Side-chain swaps in a minibinder against a MarR family regulator

The target is a MarR family winged helix-turn-helix transcriptional regulator from Adlercreutzia.

Target sequence: MGTARRQREYIGYRVYSTQRALYRSLEACVAEAGLTPGQWNALSQLAEHGAMTQRQLAERLQKEQATVTRSLDRLMQRGLVQRTQNPRDRRANIVEITPAALKLLTDLEPSVTRRNAEMAANISDEDLAVFLKVLDQLEANAERSTGESEAS

Starting binder: LEELRELMRLAAYAVYRMLLYINKLKRKYAGDKEIVKELQELFDELREGATKFQKKLRKIIEKAMAEEAEEEGGGEEEEQ

Modelled complex:
């Protein structure tokens, strides 16, 4: 009884604490390339999905436009991202990675992959599968609660 | 012009995916140093070739943009 109740009361804190630990691990991994985890993620999205508008990138990253804009400005100053104006839509610039970013991402990818494997060390595939299902259910529960508040 | 830009996006995506796949193969064959060395050479050649491809395509795009600007200003001359 007490153990199960404590686990449910701790879910939010445990997920938050775990996310912060994983974030710091990625931060250390990409820091030698002068990237934050957010910049790494932005570049990876552009490489994976191709050129897109800044608004589309912000949506994919689930971040505010202002935050994404600041990250892109710094990446452009480093020559890692370029912006191509759309003659038909001057309010939306198309952003894409540069060859320098391609080099940076592909050189760093082995280190990131090795780090991800280390983060999963001593965790069975079965436990990971269960964990991912639990995360999916927690997200669905949280979205349902938020959706009910907005609807009312 | 939009078709040329689409080619740039498609090429960037394809090259990125192939480079990541080569990295995966280097991990799979990590026990054979000769294979890993050849995979690394392939990786480097592909990335360098992609850079050259993108530079050439960008110049084509710039020329196409300049030709559109000239046609807007000189379209009446061609009709003469």
């Amino acid at each position: 009884m007490g153990t199960a109740r404590r686990q449910r009361e701790y879910i939010g804190y445990r997920v938050y604490s775990t996310q912060r630990a994983l974030y710091r691990s990625l931060e250390a991994c990409v820091a030698e390339a002068g990237l934050t985890p957010g910049q790494w993620n932005a570049l990876s999205q552009l490489a994976e999905h191709g050129a897109m508008t800044q608004r589309q990138l912000a949506e994919r990253l689930q971040k505010e436009q202002a935050t994404v804009t600041r990250s892109l400005d710094r990446l452009m100053q480093r020559g890692l991202v370029q912006r191509t104006q759309n003659p038909r839509d001057r309010r939306a610039n198309i952003v894409e990675i540069t060859p320098a970013a391609l080099k940076l991402l592909t050189d760093l990818e082995p280190s990131v992959t090795r780090r991800n494997a280390e983060m999963a060390a001593n965790i069975s595939d079965e436990d990971l599968a269960v964990f991912l299902k639990v995360l999916d259910q927690l997200e669905a529960n949280a979205e349902r609660s938020t959706g009910e508040s907005e609807a009312s | 012009l939009e078709e040329l830009r689409e080619l740039m996006r498609l090429a960037a995506y394809a090259v990125y995916r192939m480079l990541l796949y080569i990295n995966k193969l280097k991990r799979k064959y990590a026990g054979d140093k000769e294979i890993v060395k050849e995979l690394q050479e392939l990786f480097d050649e592909l990335r360098e070739g992609a850079t050259k491809f993108q530079k050439k395509l960008r110049k084509i795009i710039e020329k196409a943009m300049a030709e559109e600007a000239e046609e807007e200003g000189g379209g009446e001359e061609e009709e003469q």

All structures and binding effects here are computed predictions, not measurements.

1. The first design combines Y16R and R47Y. In the binder's first helix, Tyr16 rests against target Ala47, Glu48, Leu105 and Thr106. In its second, Arg47 hydrogen-bonds to target Thr106 and the Lys103 backbone, and pairs with Asp107. Predicted target engagement is reduced relative to the starting sequence. No reliable pose emerges, and the two swaps' effects cannot be separated.

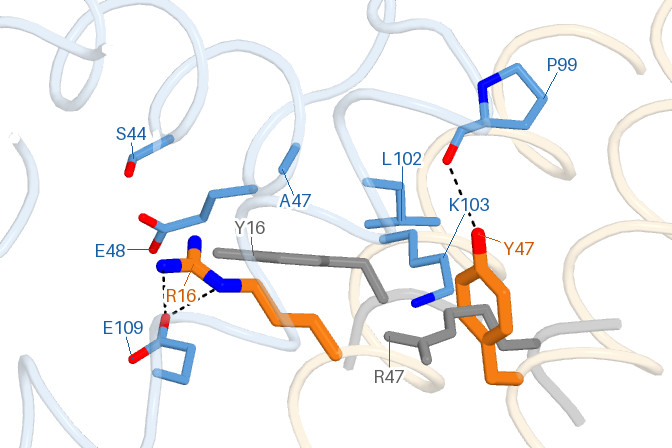
Y16R and R47Y near target Ala47, Glu48 and Lys103, with old side chains gray, new ones orange and target residues blue. Dashes in these pictures mark polar contacts in a single prediction; the description keeps to bonds found in a majority of the models.

2. Y16Q replaces the same tyrosine, while R17M replaces an arginine salt-bridged to target Glu48. Predicted binding is worse than that of the parent sequence. The model cannot place the binder confidently; losing the ring, the charge pair or both may be responsible.

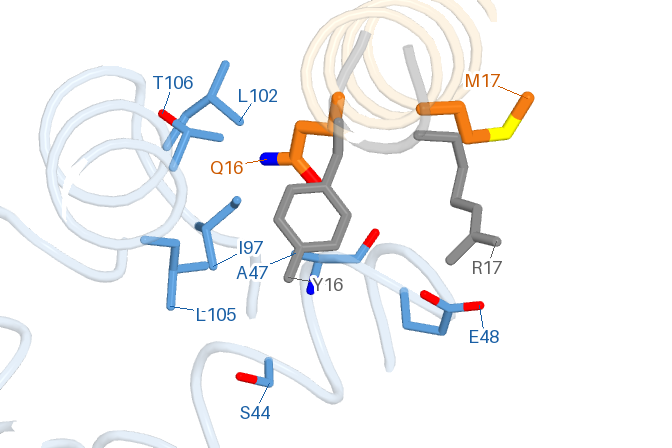
Y16Q and R17M laid onto the earlier pose, near target Ala47, Glu48 and Leu105.

3. R27Q changes a first-helix arginine that pairs with target Glu109 and touches Thr113. Calculations indicate that the swap is neutral toward complex formation, and it is not kept. Gln27 finds no lasting partner, and binder Tyr16 loses touch with target Leu105, so the salt bridge appears dispensable.

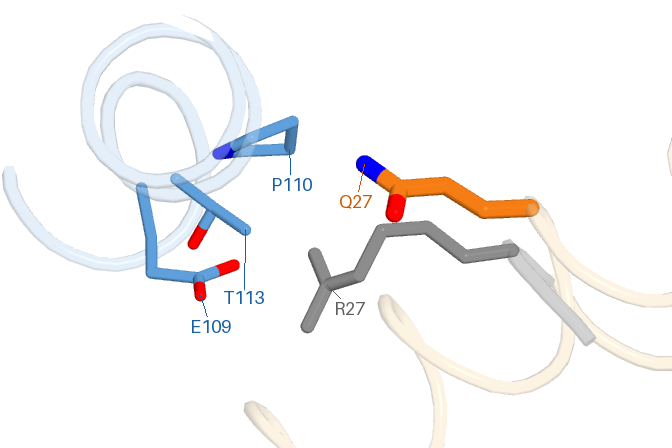
R27Q beside target Glu109, Pro110 and Thr113.

4. R47Y now comes alone, replacing the arginine that reaches target Lys103, Thr106 and Asp107. Modelled engagement is reduced relative to the parent sequence. The pose is uncertain, but a bulky, rigid ring may fit this spot poorly.

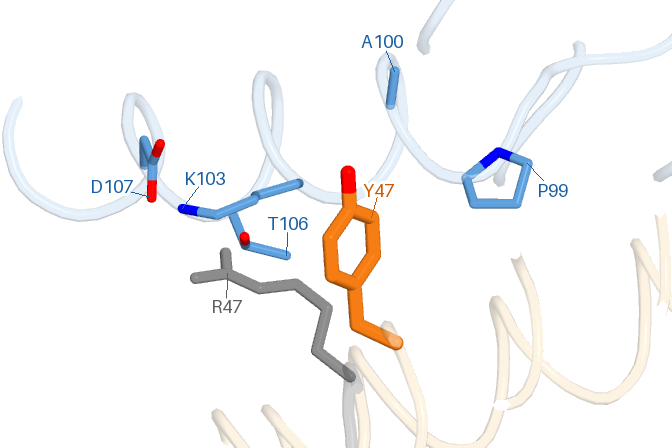
R47Y beside target Pro99, Lys103 and Asp107.

5. Y13R replaces a first-helix tyrosine lying against target Glu48. Binding is predicted to be better, and this design becomes the parent sequence. Arg13 hydrogen-bonds to the Glu48 backbone and touches target His49 and Gly50. Wider coverage of this corner, where a helix turns into a loop, probably helps.

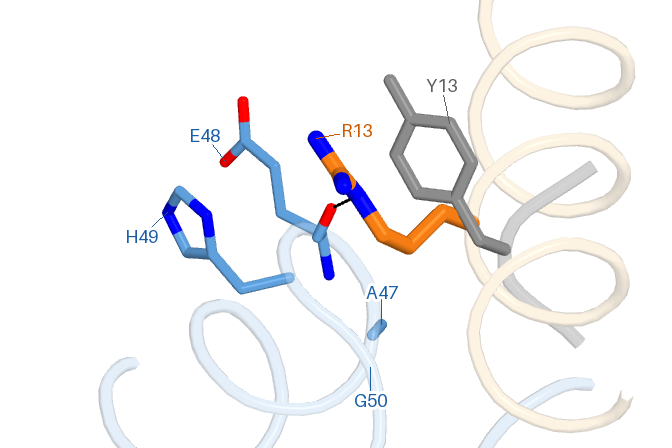
Y13R beside target Glu48, His49 and Gly50.

6. M8Q changes a first-helix methionine that only grazes target Glu96. The swap computes as neutral toward complex formation, so the parent sequence stays. Gln8 gains a hydrogen bond to Glu96, which perhaps only repays the cost of taking both groups out of water.

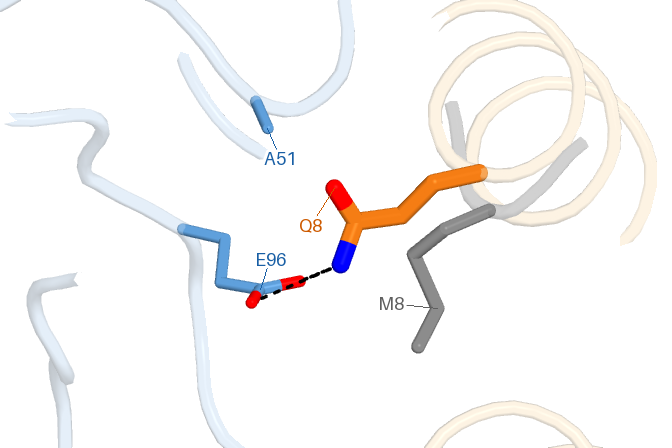
M8Q beside target Ala51 and Glu96.

7. Y16T removes the ring from the patch around target Ala47 and Leu105, and L20K replaces a leucine one turn along that contacts target Glu109. Predicted engagement falls far below that of the parent sequence. No dependable pose results. Lysine could in principle pair with Glu109, but lost nonpolar packing may outweigh any such gain.

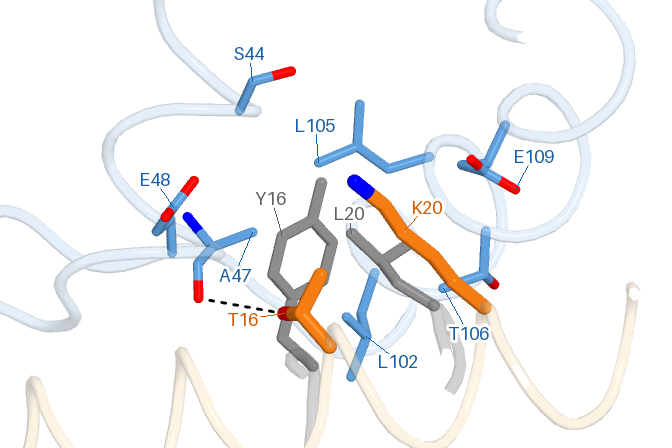
Y16T and L20K near target Ala47, Leu105 and Glu109.

8. N23T shortens a first-helix asparagine that hydrogen-bonds to target Glu109 and the Thr106 backbone and touches Pro110. Expected binding is far worse than that of the parent sequence. The binder has no clear placement; the branched threonine probably cannot reach where the amide does.

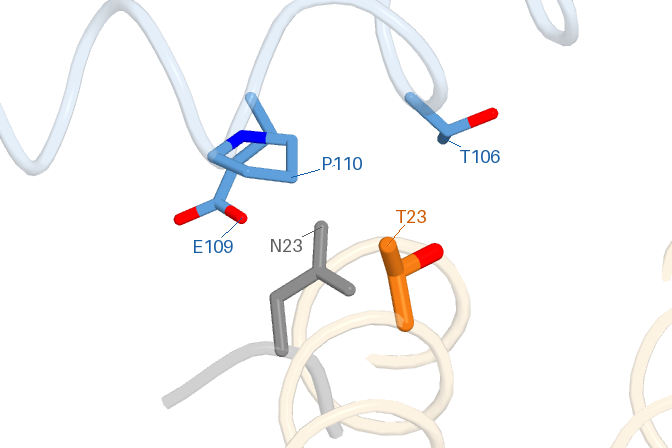
N23T beside target Thr106, Glu109 and Pro110.

9. Y16E puts an acid in place of the ring covering target Ala47, Glu48, Leu105 and Thr106. Calculations indicate that it strongly disfavors complex formation. Although no trustworthy pose remains, this single swap shows that binder position 16 matters in the model. Glutamate likely gives up packing and may also repel Glu48.

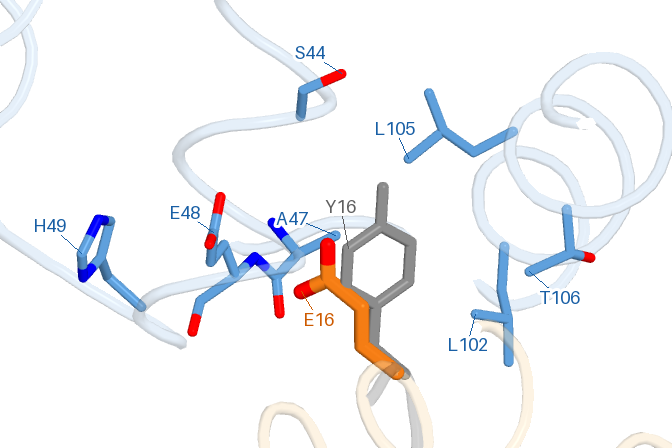
Y16E laid onto the earlier pose, near target Ala47, Glu48 and Leu105.

10. L20H and F43H alter both binder helices, where Leu20 meets target Glu109 and Phe43 meets target Thr106. Modelled engagement is greatly reduced relative to the parent sequence. The histidines' contacts are unresolved. Their polarity may weaken the interface or the packing between the binder's own helices.

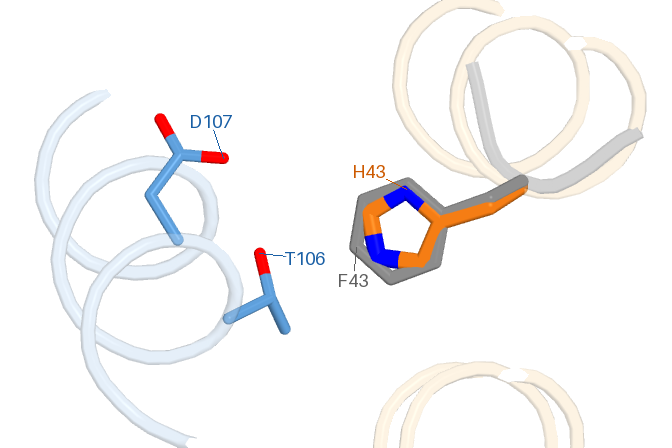
F43H laid onto the earlier pose, beside target Thr106 and Asp107.

11. R9K and L19V both fall in the first helix. Arg9 hydrogen-bonds to the backbone of target His49 and touches Gly50 and Ala51, while Leu19 sits on target Leu102 and Thr106. Predicted binding is far worse than that of the parent sequence, with no settled pose. Both swaps preserve chemical class but shorten reach, which could matter at either site.

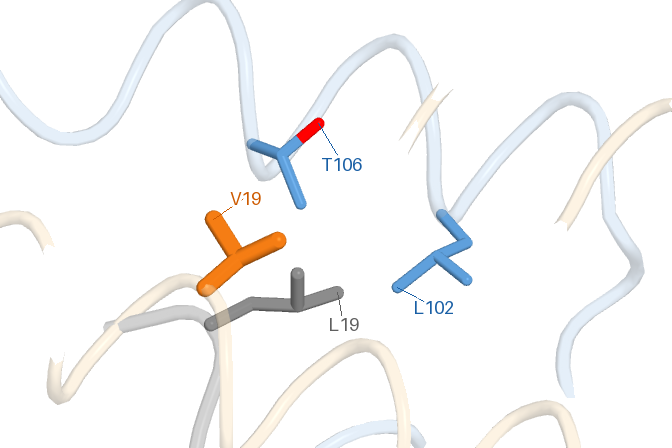
L19V beside target Leu102 and Thr106.

12. R47Q replaces the arginine contacting target Leu102, Lys103, Thr106 and Asp107, and M65N changes a second-helix methionine without a regular target partner. In the calculations, the pair disfavors complex formation. The pose is unreliable, and the loss of Arg47's contacts is the likelier cause, though neither swap is tested alone.

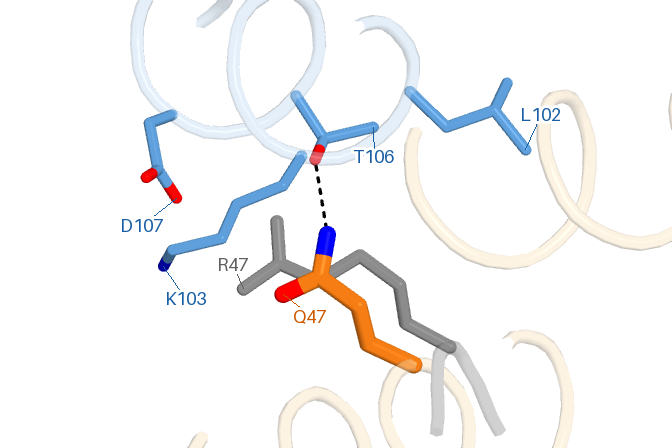
R47Q beside target Leu102, Lys103, Thr106 and Asp107.

13. The same R47Q swap comes with R27K, at the arginine touching target Glu109 and Thr113. Predicted engagement is greatly reduced relative to the parent sequence. No contacts can be assigned with confidence. Since binder position 27 tolerates glutamine in design 3, suspicion falls on R47Q, although lysine may add to the cost.

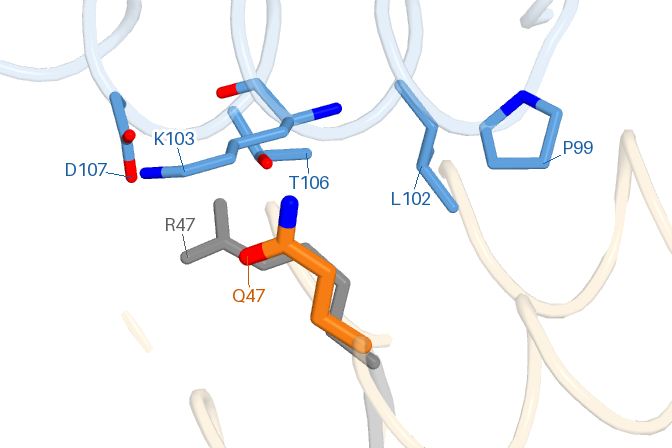
R47Q laid onto the earlier pose, near target Pro99, Lys103 and Asp107.

14. R9M removes the arginine lying along target His49, Gly50 and Ala51, and R47E reverses the charge facing target Asp107. Computed binding is far worse than that of the parent sequence. The model finds no convincing arrangement. Repulsion from Asp107 and loss of the hydrogen bond to His49 are both plausible causes.

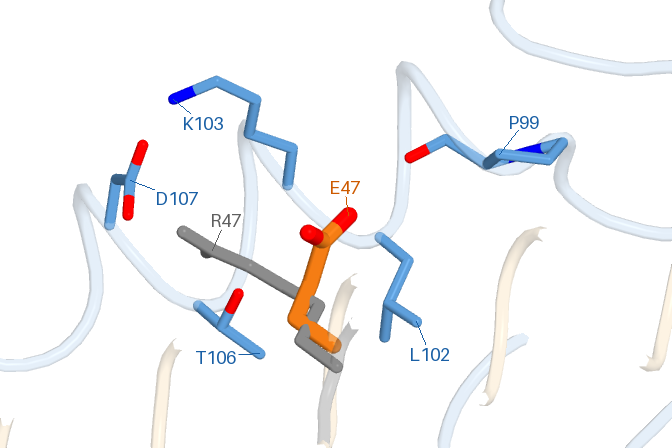
R47E laid onto the earlier pose, near target Lys103, Thr106 and Asp107.

15. R13P replaces the arginine at target Glu48, His49 and Gly50, while E76G changes a residue in the binder's tail with no stable target contact. Calculations indicate that the pair favors complex formation, and both swaps enter the parent sequence. Pro13 touches the same residues without the backbone hydrogen bond, suggesting that fit matters more than charge here. Gly76 still has no steady partner, and the contacts alone do not explain the gain.

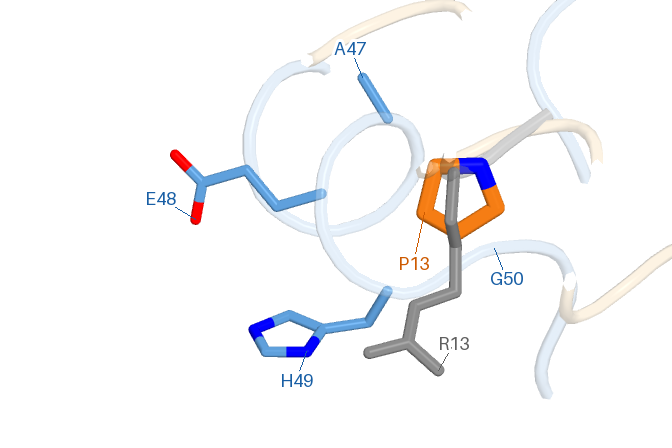
R13P beside target Glu48, His49 and Gly50.

16. M8Q is paired with R47V. Binder Met8 brushes target Glu96, and Arg47 bonds to target Thr106 and Asp107 while lying against Leu102 and the positively charged Lys103. Predicted engagement is greatly improved relative to the parent sequence, and both swaps are kept. Gln8 hydrogen-bonds to Glu96 and touches target Ala51, while Val47 settles against target Pro99. Binder Arg9, Val15 and Leu20 gain contacts with target Gly50, Leu102 and Thr106, respectively; binder Tyr16 leaves Glu48 and Thr106, and Arg17 loses its bond to the Glu48 backbone. A compact valine may relieve repulsion and let the binder reseat. M8Q alone is neutral on an earlier parent, but valine is never tested alone, so the credit belongs to the pair.

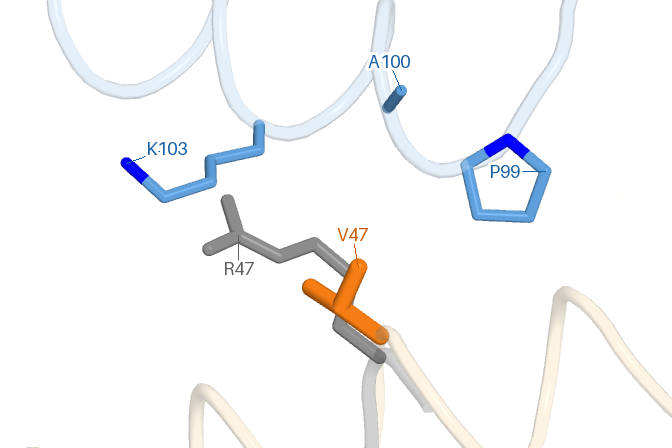
R47V with the old binder laid onto the new pose, near target Pro99, Ala100 and Lys103.

17. A12Y enlarges a first-helix alanine that lightly contacts target Leu46, Ala47, Ile97 and Leu102, and Y16R replaces the ring now on target Ala47, Leu102 and Leu105. Predicted binding is far worse than that of the parent sequence. Tyr12 meets Ile97 and Leu102, while Arg16 keeps Ala47 and Leu102 and pairs with target Glu109, but misses Leu105. Binder Arg58 gains target Gln82, whereas Pro13 and Asn23 lose their packing against target His49 and Thr106. Crowding at position 12 or charge on a largely nonpolar patch may outweigh the new salt bridge.

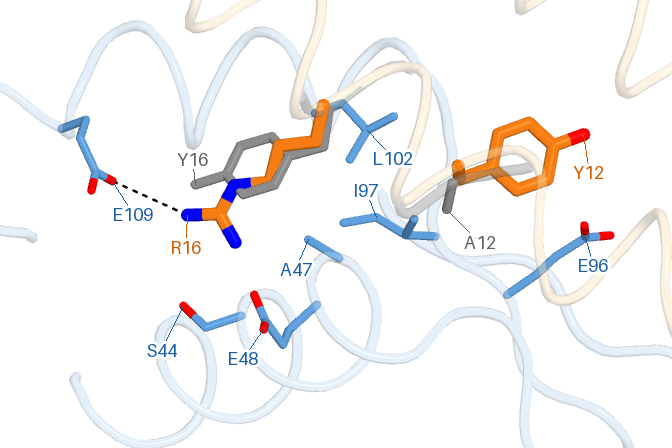
A12Y and Y16R near target Ala47, Ile97, Leu102 and Glu109.

Design 16 is the best overall. It carries M8Q, Y13P, R47V and E76G relative to the start, and is predicted to bind far better, with a confidently modelled interface.

Final binder: LEELRELQRLAAPAVYRMLLYINKLKRKYAGDKEIVKELQELFDELVEGATKFQKKLRKIIEKAMAEEAEEEGGGGEEEQ

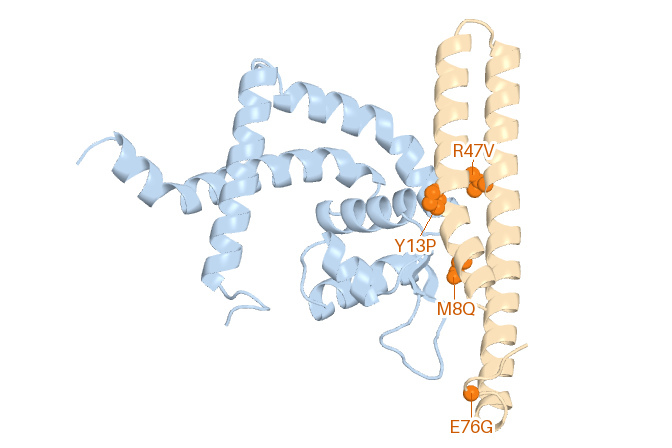
The whole final complex, with the target pale blue, the binder pale orange and side chains that differ from the start as orange spheres.

The predictions favor a largely nonpolar face over target Ala47, Leu102, Leu105 and Thr106, supplied by binder Val15, Tyr16, Leu19, Leu20 and Phe43. Single swaps support keeping Tyr16 and the nearby amide of Asn23; the evidence for Leu19, Leu20, Phe43, Arg9 and a small residue at position 12 comes from paired swaps.

Around that face, they favor proline or arginine at binder position 13 against target Glu48 to Gly50, and a compact valine at 47 against target Pro99, together with a glutamine at 8 bonded to target Glu96. The final model also places binder Gln54, Arg58, Met65 and Glu72 along the target's strands and adjoining loop, though their value there is untested.

The predictions argue against replacing Tyr16 with a charged or smaller polar residue, shortening Asn23, or putting tyrosine, and probably glutamine or glutamate, at position 47. Close fit appears to count for more than salt bridges on this surface.